A lone phenylalanine, with leucines nearby and charged side chains around it, marks a helical binding site on the rubrerythrin diiron-binding domain-containing protein from Eubacteriales. An 88-residue minibinder meets this site mainly through its β-strands.

Target sequence: MGSATLESIIKIAISIEEKGSKFYALMATRSVNDKIKSIFERLSREELEHKAAFEKLLRYEIENSNEGNITEKEAKLLDSFVKTGVFHQMKTVEDSPVEGPMEALALGILAEKDAILLYQGIYNQASSQVVKDMMSRLLEEEKMHLVELRESMEDMER

Starting binder: MSGTEVEINRKEFVDENGEEKYLVIIDIITSKEKADEVVDYVKSQGSLVLAASIEVPSPDGKGMRDLVNIKILVSEESVLDEVEELLR

In silico complex, binder last:
Amino acid sequence: MGSATLESIIKIAISIEEKGSKFYALMATRSVNDKIKSIFERLSREELEHKAAFEKLLRYEIENSNEGNITEKEAKLLDSFVKTGVFHQMKTVEDSPVEGPMEALALGILAEKDAILLYQGIYNQASSQVVKDMMSRLLEEEKMHLVELRESMEDMER
Amino acid sequence: MSGTEVEINRKEFVDENGEEKYLVIIDIITSKEKADEVVDYVKSQGSLVLAASIEVPSPDGKGMRDLVNIKILVSEESVLDEVEELLR
């Protein structure tokens, strides 16, 4: 049984961001609506940027591993929740049961909420300003993703 | 808009140790006080909870409103029953 650490949580976040990018890219290829397609294409690129940001953060955390950025108790809490996320639970993007644009938007909304909860949790617990600054930036971007996805869903329901 | 708008979704979840739990996802619009009551109660019962507040545009274009998203992992259904009661 491996112990939960900020390093292990960042590794899971990297995987989640990669899956998110692939999910949005696939949904873009399936979209017949140009506006929705364009949104998914941009979200796919932005999730790759988030993956790269977490890769940079991973290198920072490895180089500073003796500093105790979050406690073991805090890491276990975050680890429990990151493993409940829709992209973590997704075996492969191609196995997603999404059958149309409303389902794609709904799943994206759930995934963005998962990310916001995790990144807020890391932000609240971290003692390093480097970690806090990175989480603050990613939080702002994921909240904008959520708003944009919700607005797209509302537009389709009109 | 008066009143609290609440959406609750729950599903069975099996953790890495094979233990059965409930994963509960709650969205609360308008009432930070209700969200705080739920979070405090769940913590008092020793169950796991995370929450985040997200400002979203009002649908009518007149300003912003708070969406509070809460995720809970709980083993006992009685905790869920009390959470639902707090949100009524």
């Amino acid at each position: 049984m491996g112990s939960a650490t900020l390093e292990s949580i960042i590794k899971i976040a990297i995987s989640i961001e990669e899956k998110g990018s692939k999910f949005y890219a696939l949904m873009a290829t399936r979209s017949v609506n140009d506006k929705i397609k364009s949104i998914f294409e941009r979200l796919s690129r932005e999730e790759l940027e988030h993956k790269a940001a977490f890769e940079k953060l991973l290198r920072y955390e490895i180089e500073n591993s003796n500093e105790g950025n979050i406690t073991e108790k805090e890491a276990k809490l975050l680890d429990s929740f990151v493993k409940t996320g829709v992209f973590h639970q997704m075996k492969t993007v191609e196995d997603s049961p999404v059958e149309g644009p409303m389902e794609a938007l709904a799943l994206g909304i759930l995934a963005e909420k998962d990310a916001i909860l995790l990144y807020q949790g890391i932000y609240n617990q971290a003692s390093s300003q480097v970690v806090k600054d990175m989480m603050s930036r990613l939080l702002e971007e994921e909240k904008m993703h959520l708003v944009e996805l919700r607005e797209s869903m509302e537009d389709m329901e009109r | 808009m008066s009143g609290t708008e609440v959406e609750i979704n729950r599903k069975e979840f099996v953790d890495e140790n094979g233990e059965e739990k409930y994963l509960v996802i709650i969205d609360i619009i308008t009432s930070k006080e209700k969200a705080d009551e739920v979070v405090d109660y769940v913590k008092s019962q020793g169950s796991l909870v995370l929450a985040a507040s997200i400002e979203v545009p009002s649908p009518d274009g007149k300003g912003m409103r708070d969406l509070v998203n809460i995720k809970i992992l709980v083993s006992e259904e009685s905790v869920l029953d009390e959470v639902e009661e707090l949100l009524r």

Every structure and binding effect here comes from computation, with nothing measured. Each variant is built on and compared with the best design so far, called the template.

## Variant 1: A51T, A52M

How does this variant stack up against the template on predicted binding?

Result: Far behind, with no reliable pose. In binder strand 4, Ala52 rests against target Gln120, while Ala51 only grazes the target. The larger replacements may crowd the strand away from the helix.

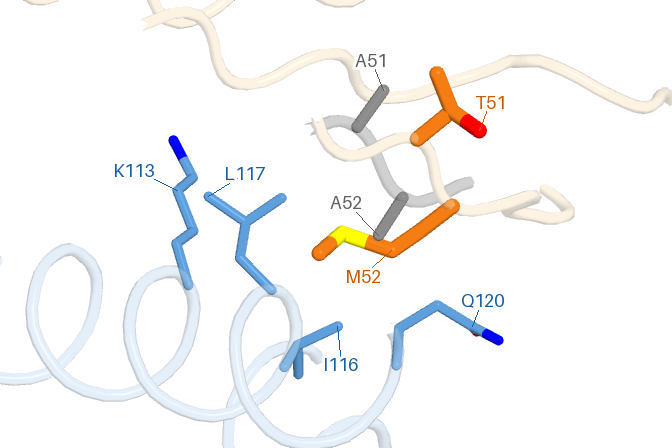
A51T and A52M overlaid on the template pose near target Leu117 and Gln120, with old side chains gray, new ones orange and target residues blue. Dashes in these pictures mark polar contacts in a single prediction; a bond that most other predictions lack is treated as absent in the text.

## Variant 2: D27Y, L50R, L67I

Do these substitutions favour or disfavour modelled binding?

Result: They strongly disfavour it, leaving no dependable pose. Binder Asp27 forms a salt bridge with target Lys113, which tyrosine cannot keep. Arg50 brings a charge where leucine sits among target Leu77, Leu78, Phe81 and Leu117. Either could be costly, whereas binder Leu67 is peripheral.

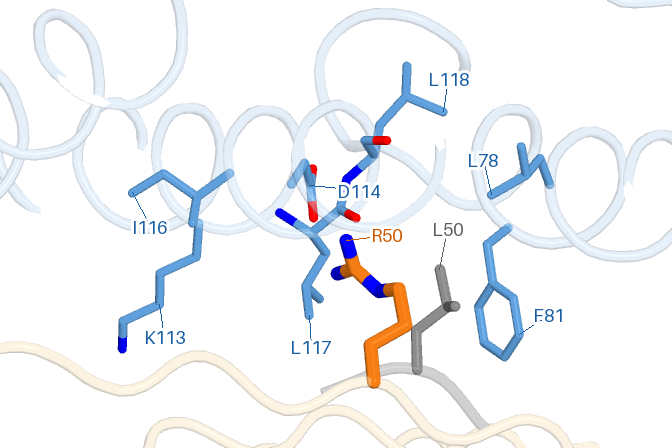
L50R overlaid on the template pose near target Leu78, Phe81 and Leu117.

## Variant 3: I54V, V56I

Does this pair weaken or strengthen the binder's predicted grip?

Result: It strengthens it, and the variant becomes the template. In strand 4, Val54 keeps isoleucine's contacts with target Ile116, Lys143 and Leu146. Ile56 lies against target Arg150, which valine only brushes. The closer fit may outweigh two losses elsewhere: binder Phe13 leaves target Thr84, and binder Glu16 loses its salt bridge with target Lys83.

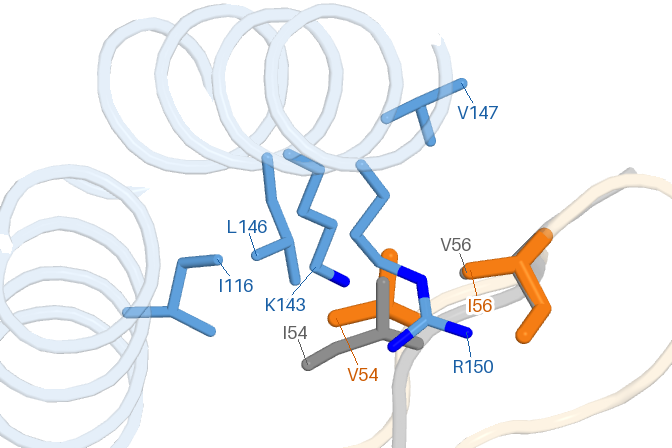
I54V and V56I beside target Ile116, Leu146 and Arg150.

## Variant 4: E16D, L48N

Where does this variant stand against the template in predicted binding?

Result: Far behind, without a trustworthy pose. Binder Glu16 has no stable contact to lose, but Leu48 covers target Leu77 and Phe81. Polar asparagine is probably a poor partner for that hydrophobic pair.

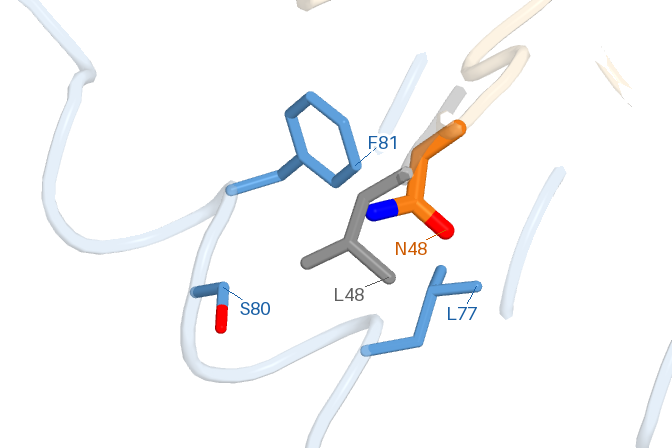
L48N overlaid on the template pose near target Leu77 and Phe81.

## Variant 5: V6I, N69L

Is binding expected to be favoured or disfavoured?

Result: Neither, so the template stays. Binder position 6 makes no lasting contact either way. In strand 5, Leu69 keeps asparagine's contacts with target Lys113 and Leu117 and adds Ile116, while binder Leu73 gains target Thr84. However, binder Ala52 loses Ile116 and Leu117, and binder Leu50 loses Leu78, so the gains seem to be cancelled.

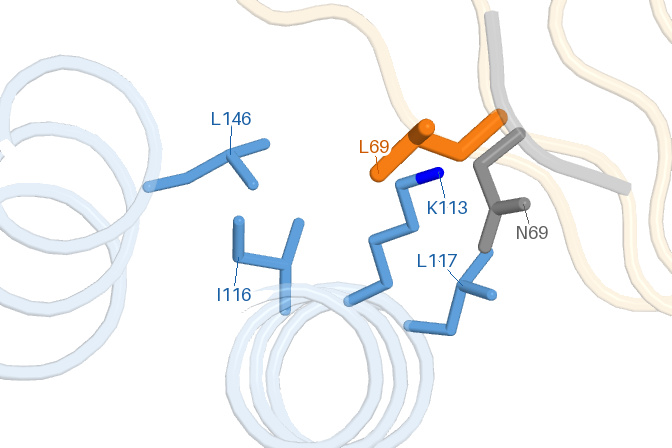
N69L beside target Lys113, Ile116 and Leu117.

## Variant 6: A52V, K71Y

Do these substitutions loosen or tighten the modelled grip?

Result: They loosen it greatly, and no convincing pose emerges. Binder Lys71 lays its chain along target Phe81 and Leu117, hydrogen-bonds to Thr84 and pairs with Asp114. Tyrosine cannot supply that charge. Valine may also be too bulky where Ala52 meets target Ile116, Leu117 and Gln120.

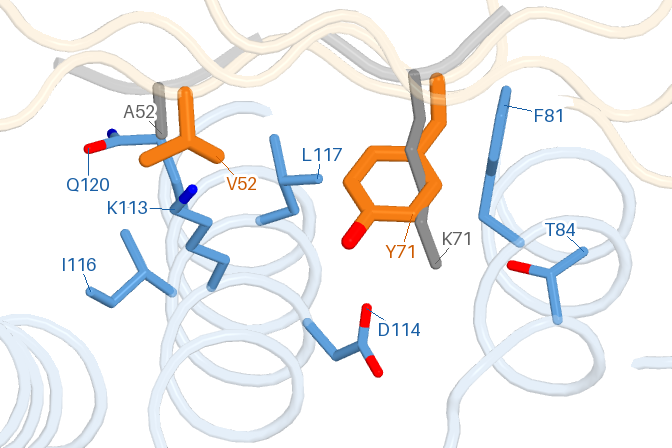
K71Y and A52V overlaid on the template pose near target Phe81, Asp114 and Leu117.

## Variant 7: L48S, E55K, L73N

How does predicted binding compare with the template's?

Result: It falls behind. Binder Ser48 still touches target Leu77 and Phe81, but offers less hydrophobic surface than leucine. Asn73 keeps Phe81 while losing leucine's contact with target Ser80. Binder position 55 only skims target Val147 with either charge, so thinner cover around Phe81 is the likelier cause.

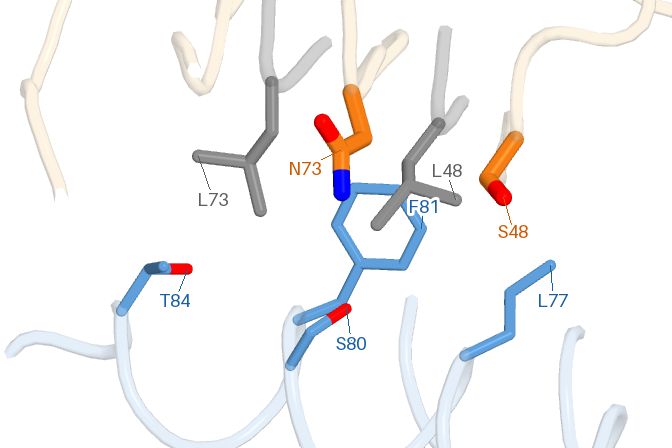
L48S and L73N beside target Leu77, Ser80 and Phe81.

## Variant 8: I25E, V49I, N69L

Do these substitutions help or hinder computed binding?

Result: They hinder it. Binder Ile25 has no stable contact, but Glu25 places a negative charge near target Asp114, a plausible source of repulsion. Position 49 stays marginal. Leu69 again gains target Ile116 as Ala52 loses Ile116 and Leu117, and binder Leu48 also slips off Phe81.

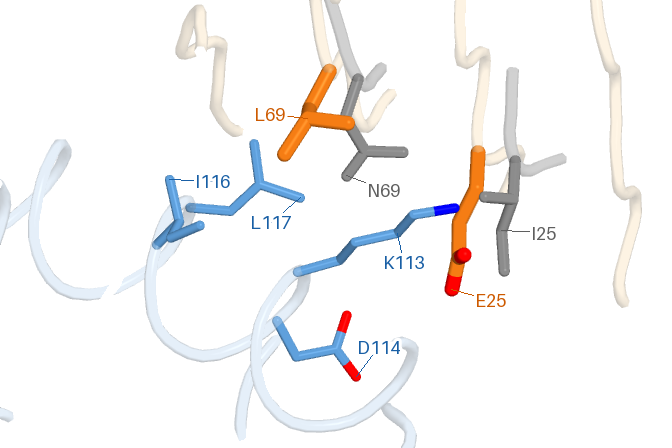
N69L and I25E near target Asp114, Ile116 and Leu117.

## Variant 9: A51Q, L67I

Is the expected grip weaker or stronger?

Result: Much weaker, and the pose shifts. Binder position 51 trades a glancing touch on target Leu117 and Gln120 for a backbone hydrogen bond with Gln89. Ile67 loses leucine's faint contacts, and binder Leu73 leaves target Ser80. The new bond apparently cannot make up for the displacement.

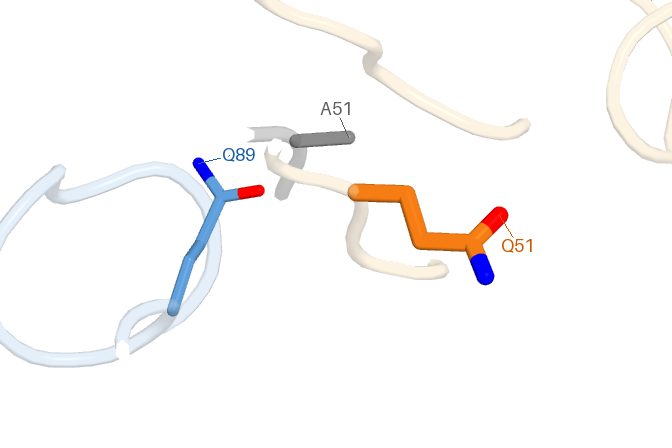
A51Q and target Gln89, with the old binder overlaid on the new pose.

## Variant 10: F13R, E16D, T30N

How does this variant measure up to the template on modelled binding?

Result: Ahead of it, so it becomes the template. In strand 2, Asp16 hydrogen-bonds to target Ser80, where the longer glutamate holds no steady contact. Binder Leu73 also gains target Thr84. Loop positions 13 and 30 have no stable contact before or after, though indirect effects remain possible. Since E16D appears here too, suspicion in variant 4 falls more firmly on L48N.

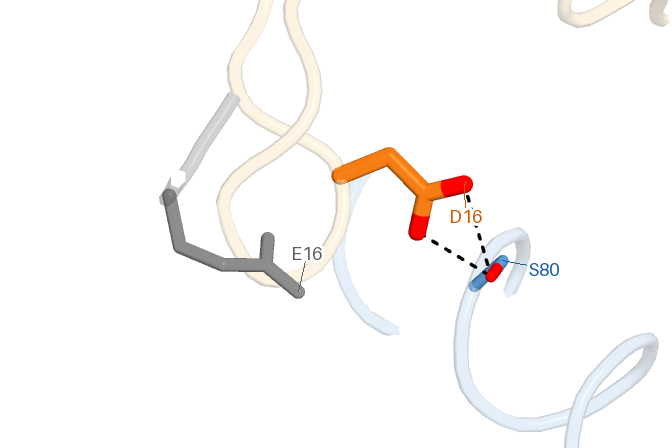
E16D and target Ser80, with the old binder overlaid on the new pose.

## Variant 11: L50Y, R65Q, N69Y

Do the predictions show binding favoured or disfavoured?

Result: Heavily disfavoured, with no credible pose. Gln65 removes a binder positive charge near target Arg150, which in principle should help. However, binder Leu50 and Asn69 both press on target Leu117, and two tyrosine rings may overfill that space.

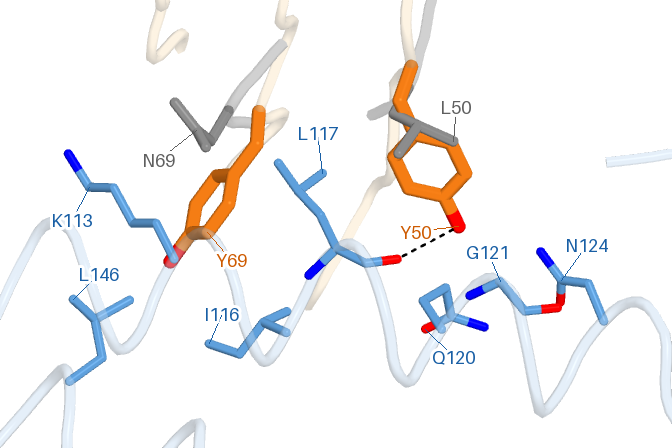
L50Y and N69Y near target Lys113, Ile116 and Leu117.

## Variant 12: P57E, K71Q

Does this pair reduce or increase the predicted hold on the target?

Result: It reduces it sharply, and the pose becomes uncertain. Binder Pro57 rests on target Val147, an unpromising neighbour for charged glutamate. Gln71 can still form hydrogen bonds, but cannot reproduce lysine's salt bridge with target Asp114.

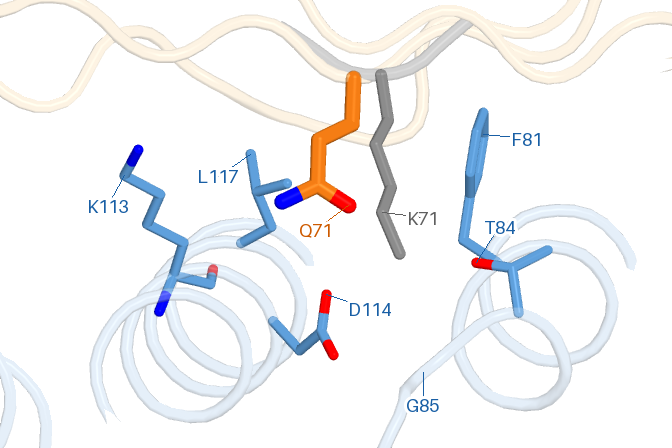
K71Q overlaid on the template pose near target Phe81, Thr84 and Asp114.

## Variant 13: Y22I, I72L, V74P

How does this variant rank against the template on computed binding?

Result: Far behind, with no settled pose. Contacts do not explain this, since binder Tyr22 and Val74 make no stable ones and Ile72 only grazes target Phe81. Proline lacks a backbone NH and may disrupt strand 5, which carries Lys71 and Leu73.

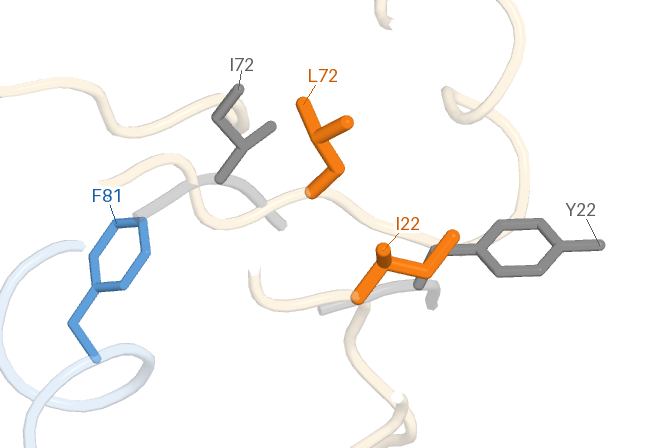
I72L and Y22I overlaid on the template pose, with target Phe81.

## Variant 14: L50M, I56F, L73H

Do these substitutions work for or against predicted binding?

Result: Strongly against it. Binder Met50 swaps target Leu77 for Leu78, Phe56 adds Val147 to its Arg150 contact, and His73 hydrogen-bonds to Ser80 and Thr84. Meanwhile, binder Leu23, Pro57 and Asn69 lose target Thr84, Val147 and Leu117, respectively. The new side chains may gain local contacts at the expense of the overall fit.

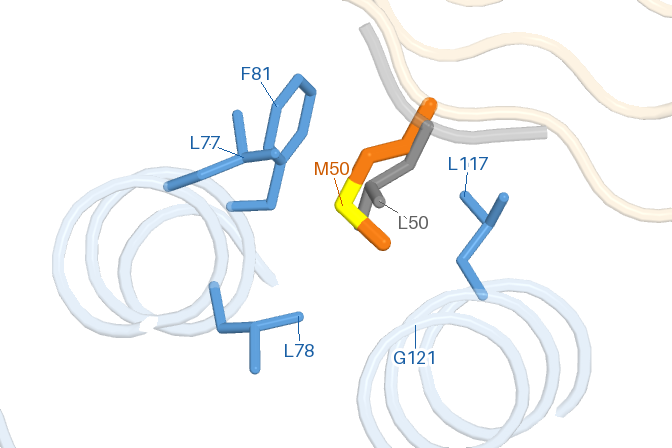
L50M beside target Leu77, Leu78, Phe81 and Leu117.

## Variant 15: L48M, V54F, K71S

Is the modelled grip weakened or strengthened?

Result: Greatly weakened. Binder Ser71 keeps target Phe81 but gives up Thr84, Asp114 and Leu117. Phe54 reaches the same partners as valine, and its bulk may help push binder Ala52 and Asn69 off Leu117. Met48 adds target Ser80, and binder Asn9 and Arg10 form new hydrogen bonds, but these gains appear insufficient.

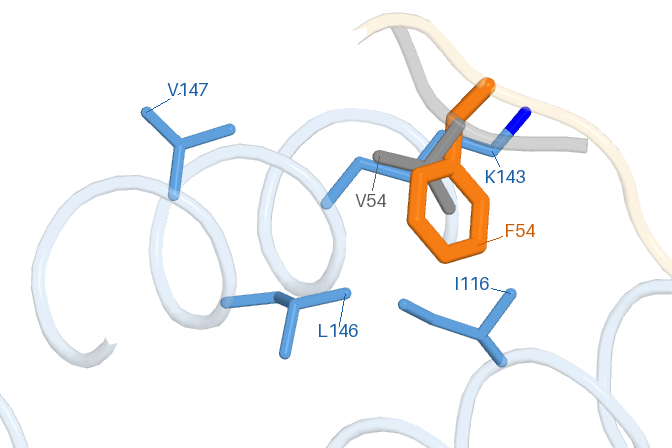
V54F beside target Ile116, Lys143 and Leu146.

## What this target wants

Variant 10 is the best design overall, carrying F13R, E16D, T30N, I54V and V56I. It is predicted to bind better than the starting design, with a confidently modelled interface.

Final binder: MSGTEVEINRKERVDDNGEEKYLVIIDIINSKEKADEVVDYVKSQGSLVLAASVEIPSPDGKGMRDLVNIKILVSEESVLDEVEELLR

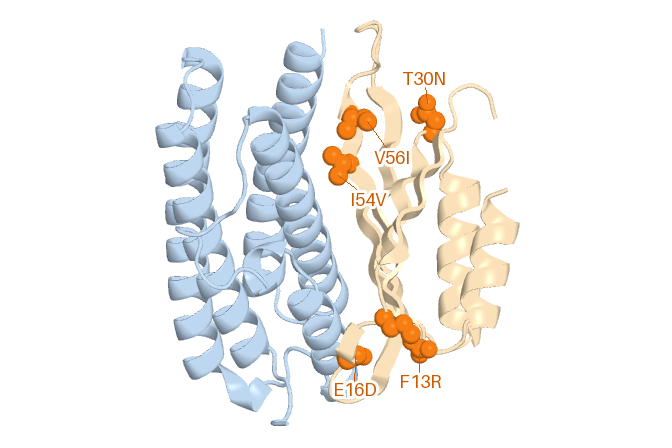
The whole final complex, with the target pale blue, the binder pale orange and side chains that differ from the start as orange spheres.

Because substitutions come in groups, preferences at single positions are inferences. The predictions favour leucines at binder positions 48, 50 and 73 around target Phe81, and a small Ala52 against Ile116, Leu117 and Gln120. Further along, they favour compact Val54, Ile56 and Pro57 against target Leu146, Arg150 and Val147, respectively. Position 69 appears to accept asparagine or leucine.

Among polar contacts, the predictions favour binder Lys71 paired with target Asp114, Asp27 with Lys113, and Asp16 with Ser80. They disfavour variants that replace Lys71, bring polar groups onto the Phe81 patch, or add negative charge near Asp114. They also argue against enlarging binder positions 51 and 52, placing aromatic rings at 50, 54, 56 or 69, and putting proline into strand 5.